Researcher: The site on the Xylella fastidiosa ribonuclease P protein component mixes greasy helix and loop side chains with charged ones, so a binder has to cover the hydrocarbon without stranding a charge. How does a nanobody manage that?

The target sequence is: MNSCKRFPRSARICLRSEYYVAFEQGRRYSSVLLRLHHLPTSGPVRLGLVVSRRVDIRAVNRNRIKRALREVMRQIAYKLVPGDYVVVVRQTAKDVSNAELSVALLSLLRRIGALPLAPIDNAMLPFFERNCSRK

The starting nanobody is: QVQLQESGGGLEQPGGSLRLSCATSGVGYTVLLDGWYRQAPGKQRELVATFYKSGGTDYADFVEGRFTISRDNAKNTVYLQMNGLRPEDTAVYYCHAFLISRRTGRISEYWGQGTQVTVSS

This is the structural model for those sequences.
Amino acid sequence: MNSCKRFPRSARICLRSEYYVAFEQGRRYSSVLLRLHHLPTSGPVRLGLVVSRRVDIRAVNRNRIKRALREVMRQIAYKLVPGDYVVVVRQTAKDVSNAELSVALLSLLRRIGALPLAPIDNAMLPFFERNCSRK
Amino acid sequence: QVQLQESGGGLEQPGGSLRLSCATSGVGYTVLLDGWYRQAPGKQRELVATFYKSGGTDYADFVEGRFTISRDNAKNTVYLQMNGLRPEDTAVYYCHAFLISRRTGRISEYWGQGTQVTVSS
């Protein structure tokens, strides 16, 4: 019952104008699989996903990719710098596993400065050991 | 147990080459090598190269085509071939992995102890 909540809809960027602000004013990093934009704000962590038909014409696969990326954000949002995060999925991600999509997003979040580096002498940092309901 | 074992560092001349290795093991986890990072004295850790098992690689801009990441699936080992070394490449090089618990799906991370690369000025 007190397990981590699903990624709520209020934490999703819904307005096209908000996507454009993140694209224009946010910081940006790209990988072979994903492009990440981060617009720091005083508000909560929010997520926008862009998975176009150019990635895959099949909605089931686009939804698989969306769910995988949402799950990463659900596990780590409490550690992230506040603001709007927009993830643009590139065509190379079409057949990439959920685990590899997770690595790609986590790596970009670290590169953009939104996810703190774990101390090396404390090499295991459980992302979700913190109970979401206990915060 | 999870282990990341880096090796292959050392002292080299400018323009020289080194090959770093990172061997992994992990019981109870899917171990996903993220790639290689480095940390020079007084600086923050920074990404050098990322490897995606399903395809593709990313390199930091400072790599400028000089380094190549690769792997040997039979040995669970990832390599970083470093050519055209420069004094600015002097750092401790770490491999990094994300771990996914096979039982719970929990994501965590693990760093090796690092291997020193020194390029004389």

Modeller: All the structures and effects here are computed predictions for the interface, not measurements. Numbering is sequential along each chain, rather than by an antibody scheme. Each step modifies the incumbent, the best design so far.

Researcher: In deciding what to keep, should we expect D58G to bind worse than the starting design?

Modeller: Yes, it is predicted to bind far worse. Asp58, in the binder's CDR2, rests against target Ser31. With glycine there is no reliable pose, perhaps because it leaves no side chain to meet the target.

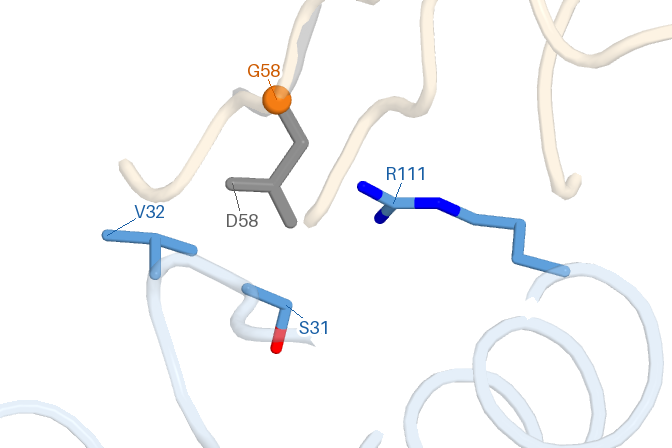
D58G near target Ser31, Val32 and Arg111, with the old side chain gray, the new orange and target residues blue. Only one of the repeated predictions is pictured each time, with dashes for its possible hydrogen bonds; the text follows the consensus of the predictions, so the two can differ.

Researcher: Briefly, I100W/E109F and binding?

Modeller: The pair greatly impairs predicted binding. In CDR3, Ile100 contacts target Ala99, while Glu109 forms a salt bridge with target Arg110. The aromatic replacements add bulk and remove that charge, and the placement becomes uncertain. Their effects cannot be separated.

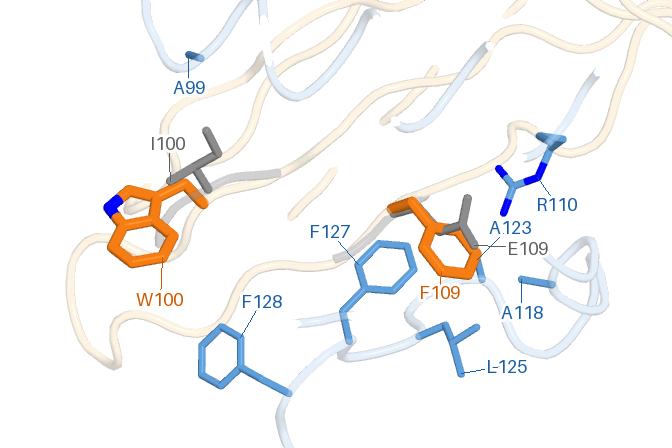
I100W/E109F with target Ala99, Arg110 and Phe127.

Researcher: Could I107V/E109M boost affinity?

Modeller: No, predicted affinity falls steeply. Ile107, in CDR3, lies against target Gln75 and Phe127 and hydrogen-bonds to both through its backbone. Valine is shorter, and methionine cannot form the Arg110 salt bridge. Either might explain why the variant has no dependable pose.

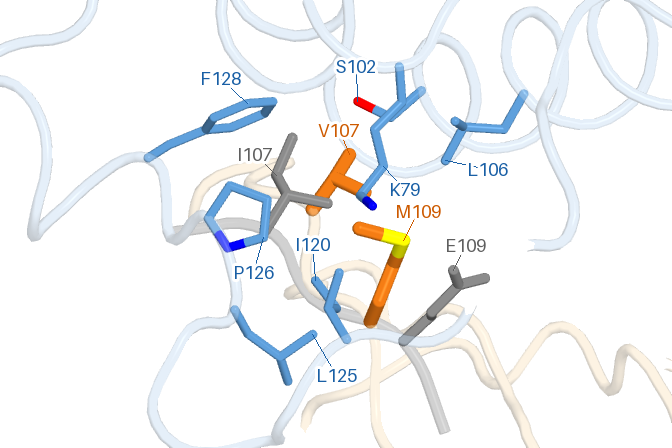
I107V/E109M with target Lys79, Leu106 and Phe128.

Researcher: Describe how D58T binds compared with the incumbent.

Modeller: It is predicted to bind more weakly, though the loss is smaller than with glycine. Short, branched threonine may be a poor stand-in for aspartate beside target Ser31, but the pose is too uncertain to tell.

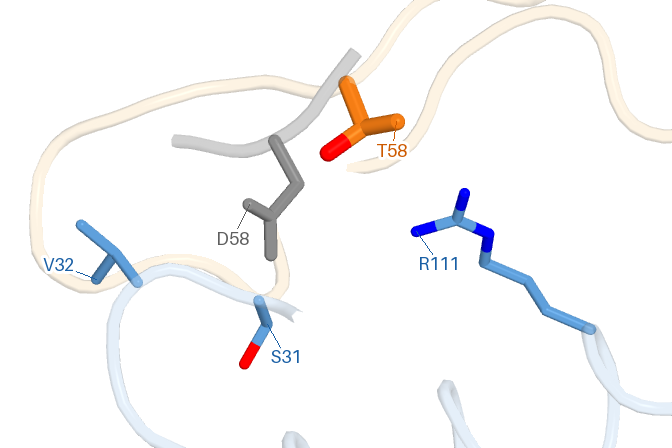
D58T with target Ser31, Val32 and Arg111.

Researcher: Judge Y29S: does binding drop?

Modeller: No, predicted binding climbs, and this becomes the incumbent. Tyr29, in CDR1, only grazes target Met124, and serine makes no lasting contact. The contacts do not explain the gain.

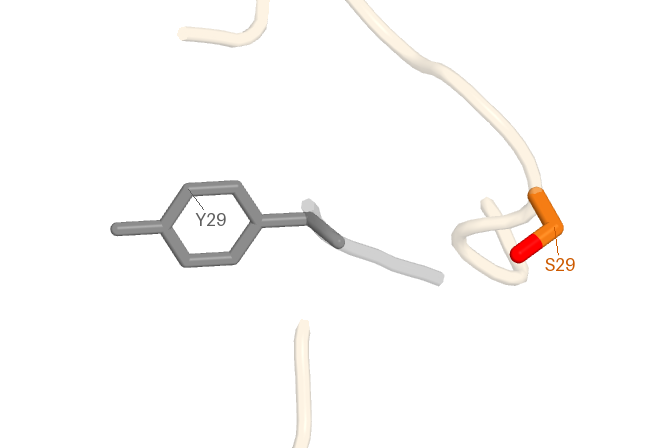
Y29S, with no target residue near enough to draw.

Researcher: How does I107T alter recognition of the target?

Modeller: Predicted recognition worsens greatly, so Y29S stands. In that design, Ile107 sits against target Gln75 and Leu106, with a backbone hydrogen bond to Gln75. Threonine yields no trustworthy pose, plausibly because a smaller, polar side chain covers this greasy spot poorly.

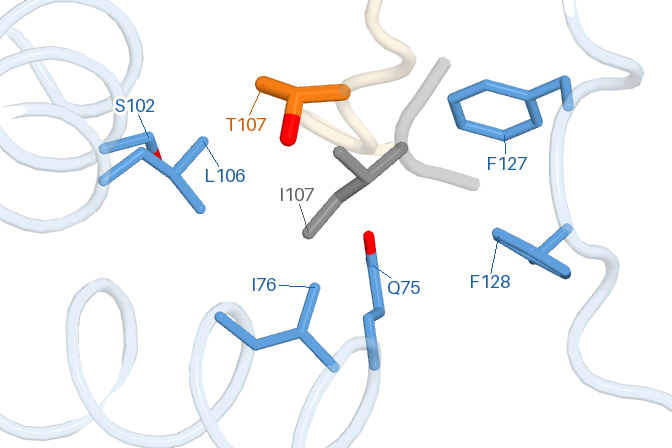
I107T with target Gln75, Leu106 and Phe127.

Researcher: Should Y59R bind worse than the incumbent?

Modeller: Yes, it is predicted to be worse. Tyr59, in CDR2, brushes target Arg111, whereas arginine finds no stable partner, possibly through charge repulsion. The pose shifts: binder Tyr52 trades target Val32 and Leu33 for Ser107, and binder Lys53 loses its backbone hydrogen bond to target Glu100.

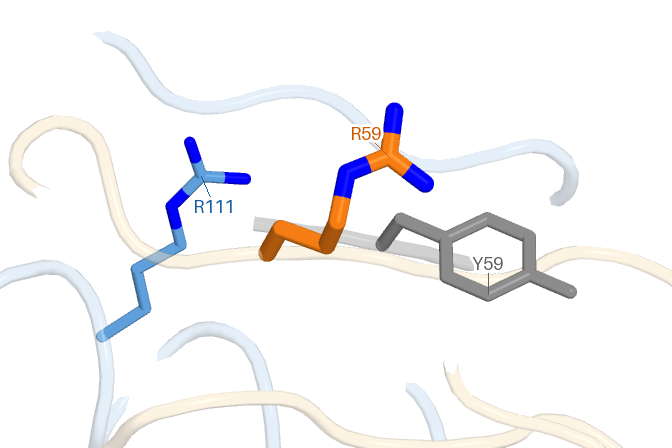
Y59R with target Arg111.

Researcher: What about D58W and binding?

Modeller: It greatly improves predicted binding and is carried forward with Y29S. The incumbent's Asp58 touches target Ser31 and Val32 and hydrogen-bonds to the Val32 backbone. Tryptophan instead lies against target Arg111, and an aromatic ring suits arginine's flat, charged tip.

The binder shifts, bringing framework Tyr37 onto target Leu117. Its Tyr52 and Lys53 lose the same contacts as with Y59R, so those losses alone seem not to decide the outcome.

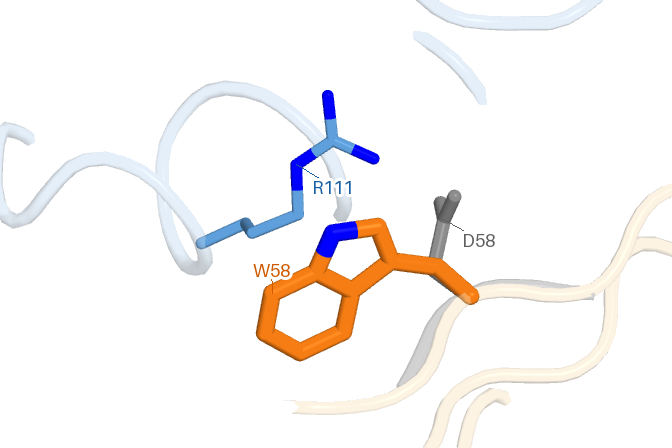
D58W with target Arg111.

Researcher: Could E109D boost affinity?

Modeller: No, predicted affinity drops sharply, and no convincing pose emerges. Aspartate keeps the charge with which Glu109 pairs with target Arg110, but is one carbon shorter. That suggests reach matters as well as charge.

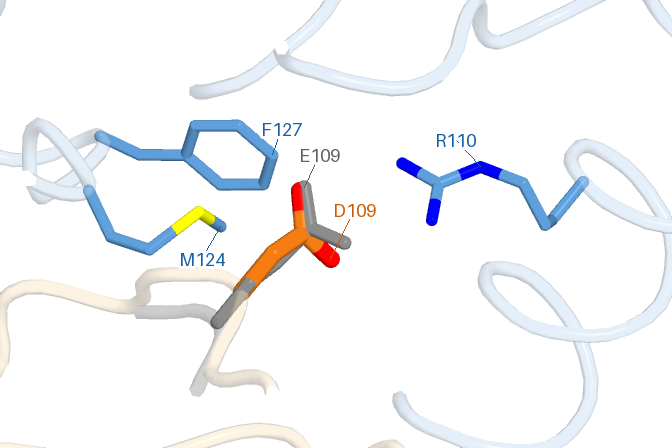
E109D with target Arg110, Met124 and Phe127.

Researcher: How does K53S compare with the incumbent?

Modeller: It is predicted to bind far more weakly. Lys53, in CDR2, lies against target Glu100, while serine meets Val103 and Ala104 in a shifted pose. Binder His96 gains a hydrogen bond to target Arg110, and binder Glu109 a salt bridge with target Lys79. However, binder Asp34 loses its hydrogen bond to target Ser107, and binder Phe98 leaves target Val103. Lysine's length and charge may help position the loop.

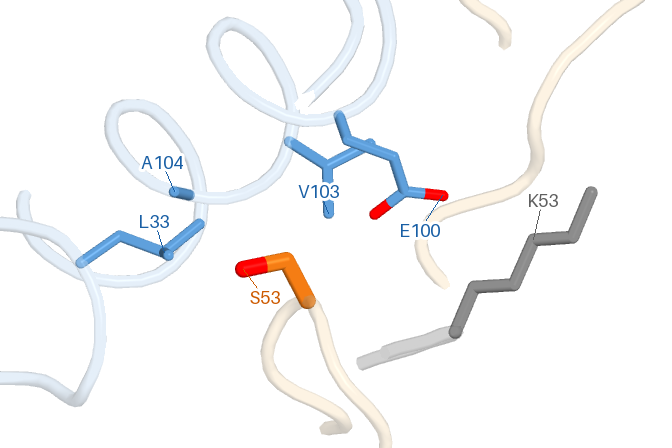
K53S with target Glu100, Val103 and Ala104.

Researcher: Does binding drop with R106V?

Modeller: Yes, it drops in the prediction. At this CDR3 position, arginine and valine both merely skim target Gln75, so the contacts leave the loss unexplained.

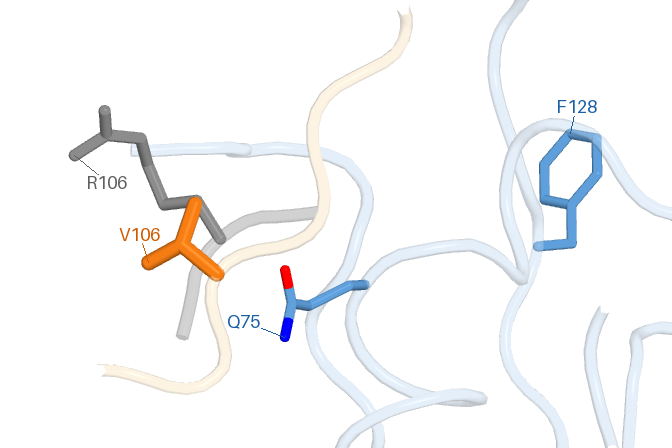
R106V with target Gln75 and Phe128.

Researcher: How does S54H/I107F alter recognition?

Modeller: Predicted recognition is much worse. In CDR2, Ser54 hydrogen-bonds to target Glu100 through its backbone, and histidine bonds to and leans on the same residue. Phe107 keeps isoleucine's contacts with target Val72, Gln75 and Leu106 and adds Ile76, but loses the backbone hydrogen bond to Gln75. The larger rings may fit awkwardly, though neither can be blamed alone.

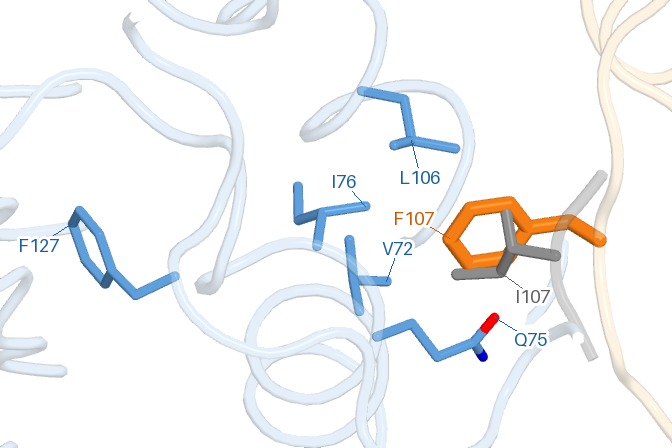
The I107F substitution with target Val72, Gln75, Ile76 and Leu106.

Researcher: Should we expect I100M/S108Y to bind worse than the incumbent?

Modeller: Yes, far worse by prediction. Binder Ile100 covers target Ala99, Ser102 and Val103, but flexible methionine holds none of them. Neither serine nor tyrosine at binder position 108 engages the target consistently.

The pose moves, bringing binder Leu33 onto target Ser107 and binder Tyr52 onto target Val103. Meanwhile binder Asp34, Leu47 and Lys53 lose target Ser107, Arg111 and Glu100, respectively. Lost helix packing is a plausible cause, but neither substitution is tested alone.

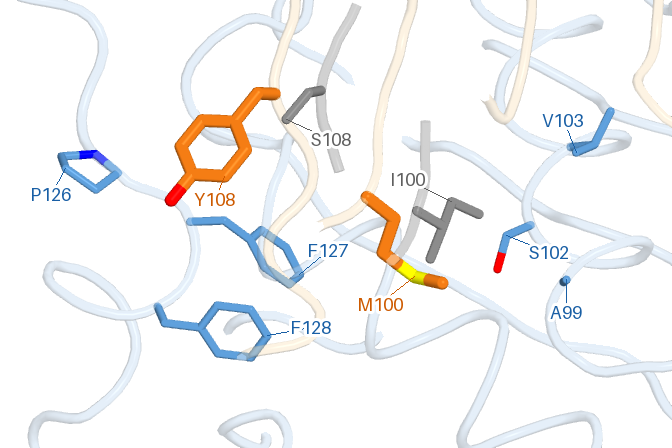
I100M/S108Y with target Ala99, Ser102, Val103 and Phe127.

Researcher: Briefly, what does K53P do to binding?

Modeller: It severely impairs predicted binding. Proline still touches target Glu100 and adds Val103, but the pose shifts and binder Asp34 loses its bond to target Ser107. Like serine, proline lacks lysine's reach and positive charge, which may matter beside a glutamate.

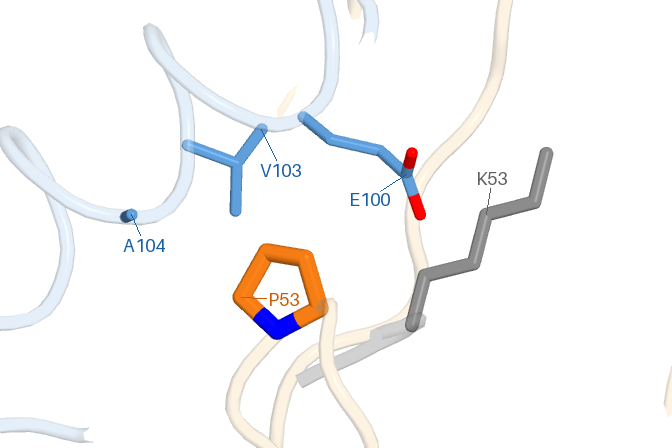
K53P with target Glu100, Val103 and Ala104.

Researcher: Could F98D/S108W boost affinity?

Modeller: No, predicted affinity is far lower, with no credible pose. Phe98, in CDR3, covers target Val103 and Leu106, where a charged aspartate would probably be unwelcome. Tryptophan replaces a serine with no firm contact, and its bulk could also contribute.

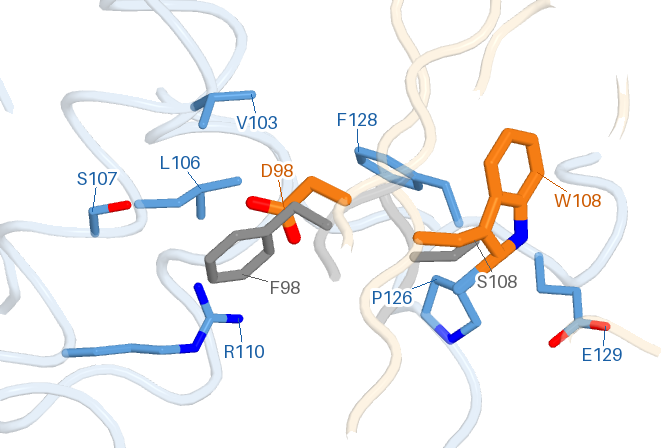
F98D/S108W with target Val103, Leu106, Arg110 and Phe128.

Researcher: Describe how D34E/W58D binds compared with the incumbent.

Modeller: It is predicted to bind more tightly, and both substitutions are kept. In CDR1, Glu34 gives up aspartate's hydrogen bond to target Ser107 and has no steady partner. The restored Asp58 touches target Ser31, hydrogen-bonds to the Val32 backbone and forms a salt bridge with Arg111, where tryptophan only packed.

In the shifted pose, binder Leu33 reaches target Val103, and binder Tyr52 regains target Val32 and Leu33. CDR3 loses contacts with target Ala99, Gln75 and Val72. Since tryptophan beats aspartate when the binder has Asp34, the preference at 58 seems to depend on context, perhaps because Glu34 favors a pose in which Asp58 reaches Arg111.

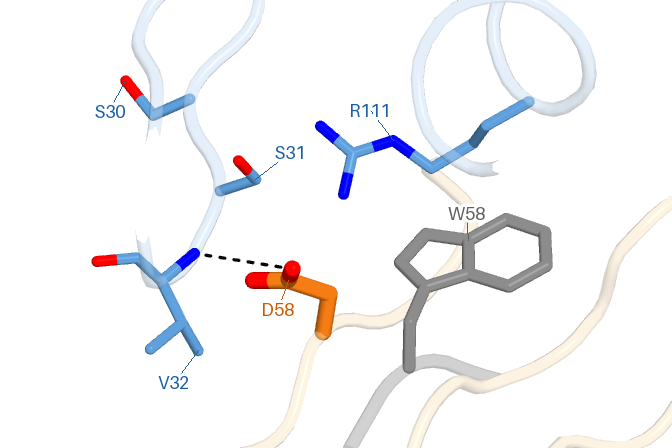
The W58D substitution with target Ser31, Val32 and Arg111.

Researcher: Which design comes out best overall?

Modeller: This last one, which differs from the start by Y29S/D34E and is predicted to bind far better, with a confidently modelled interface.

Its sequence is: QVQLQESGGGLEQPGGSLRLSCATSGVGSTVLLEGWYRQAPGKQRELVATFYKSGGTDYADFVEGRFTISRDNAKNTVYLQMNGLRPEDTAVYYCHAFLISRRTGRISEYWGQGTQVTVSS

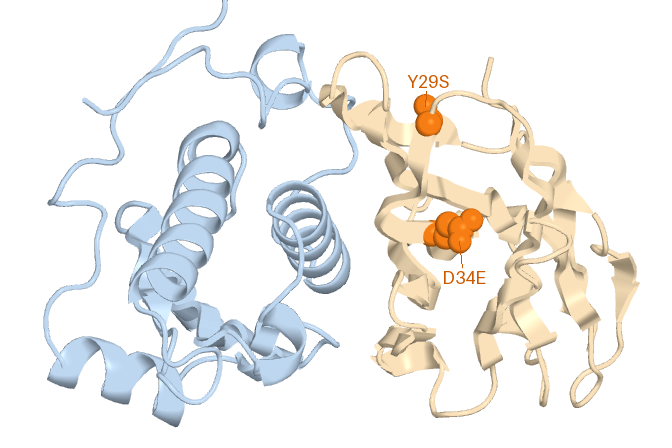
The final complex, with the target pale blue, the binder pale orange and side chains differing from the start as orange spheres.

Researcher: What does this target want from a binder?

Modeller: The predictions favor hydrophobic cover over the target's Ala99, Val103 and Leu106, supplied by binder Leu32, Leu33, Phe98 and Ile107, with the last also reaching target Phe127 and Phe128. Framework Tyr37, Arg45 and Trp111 gather on target Leu117, and binder Tyr52 covers target Val32 and Leu33.

Around that core, they favor matched charges with enough reach: binder Glu109 for target Arg110, binder Arg106 for target Glu129, and binder Lys53 beside target Glu100. Binder position 58 does best when it engages target Arg111, as tryptophan alongside Asp34 or as aspartate alongside Glu34. Serine is preferred to tyrosine at binder position 29, for unclear reasons.

On the binder, the predictions disfavor shortening Glu109, putting threonine at 107, replacing Lys53 with serine or proline, using glycine or threonine at 58, and introducing Arg59 or Val106. The paired substitutions that add aromatic bulk to CDR3 all fare poorly too, although none isolates the ring as the cause.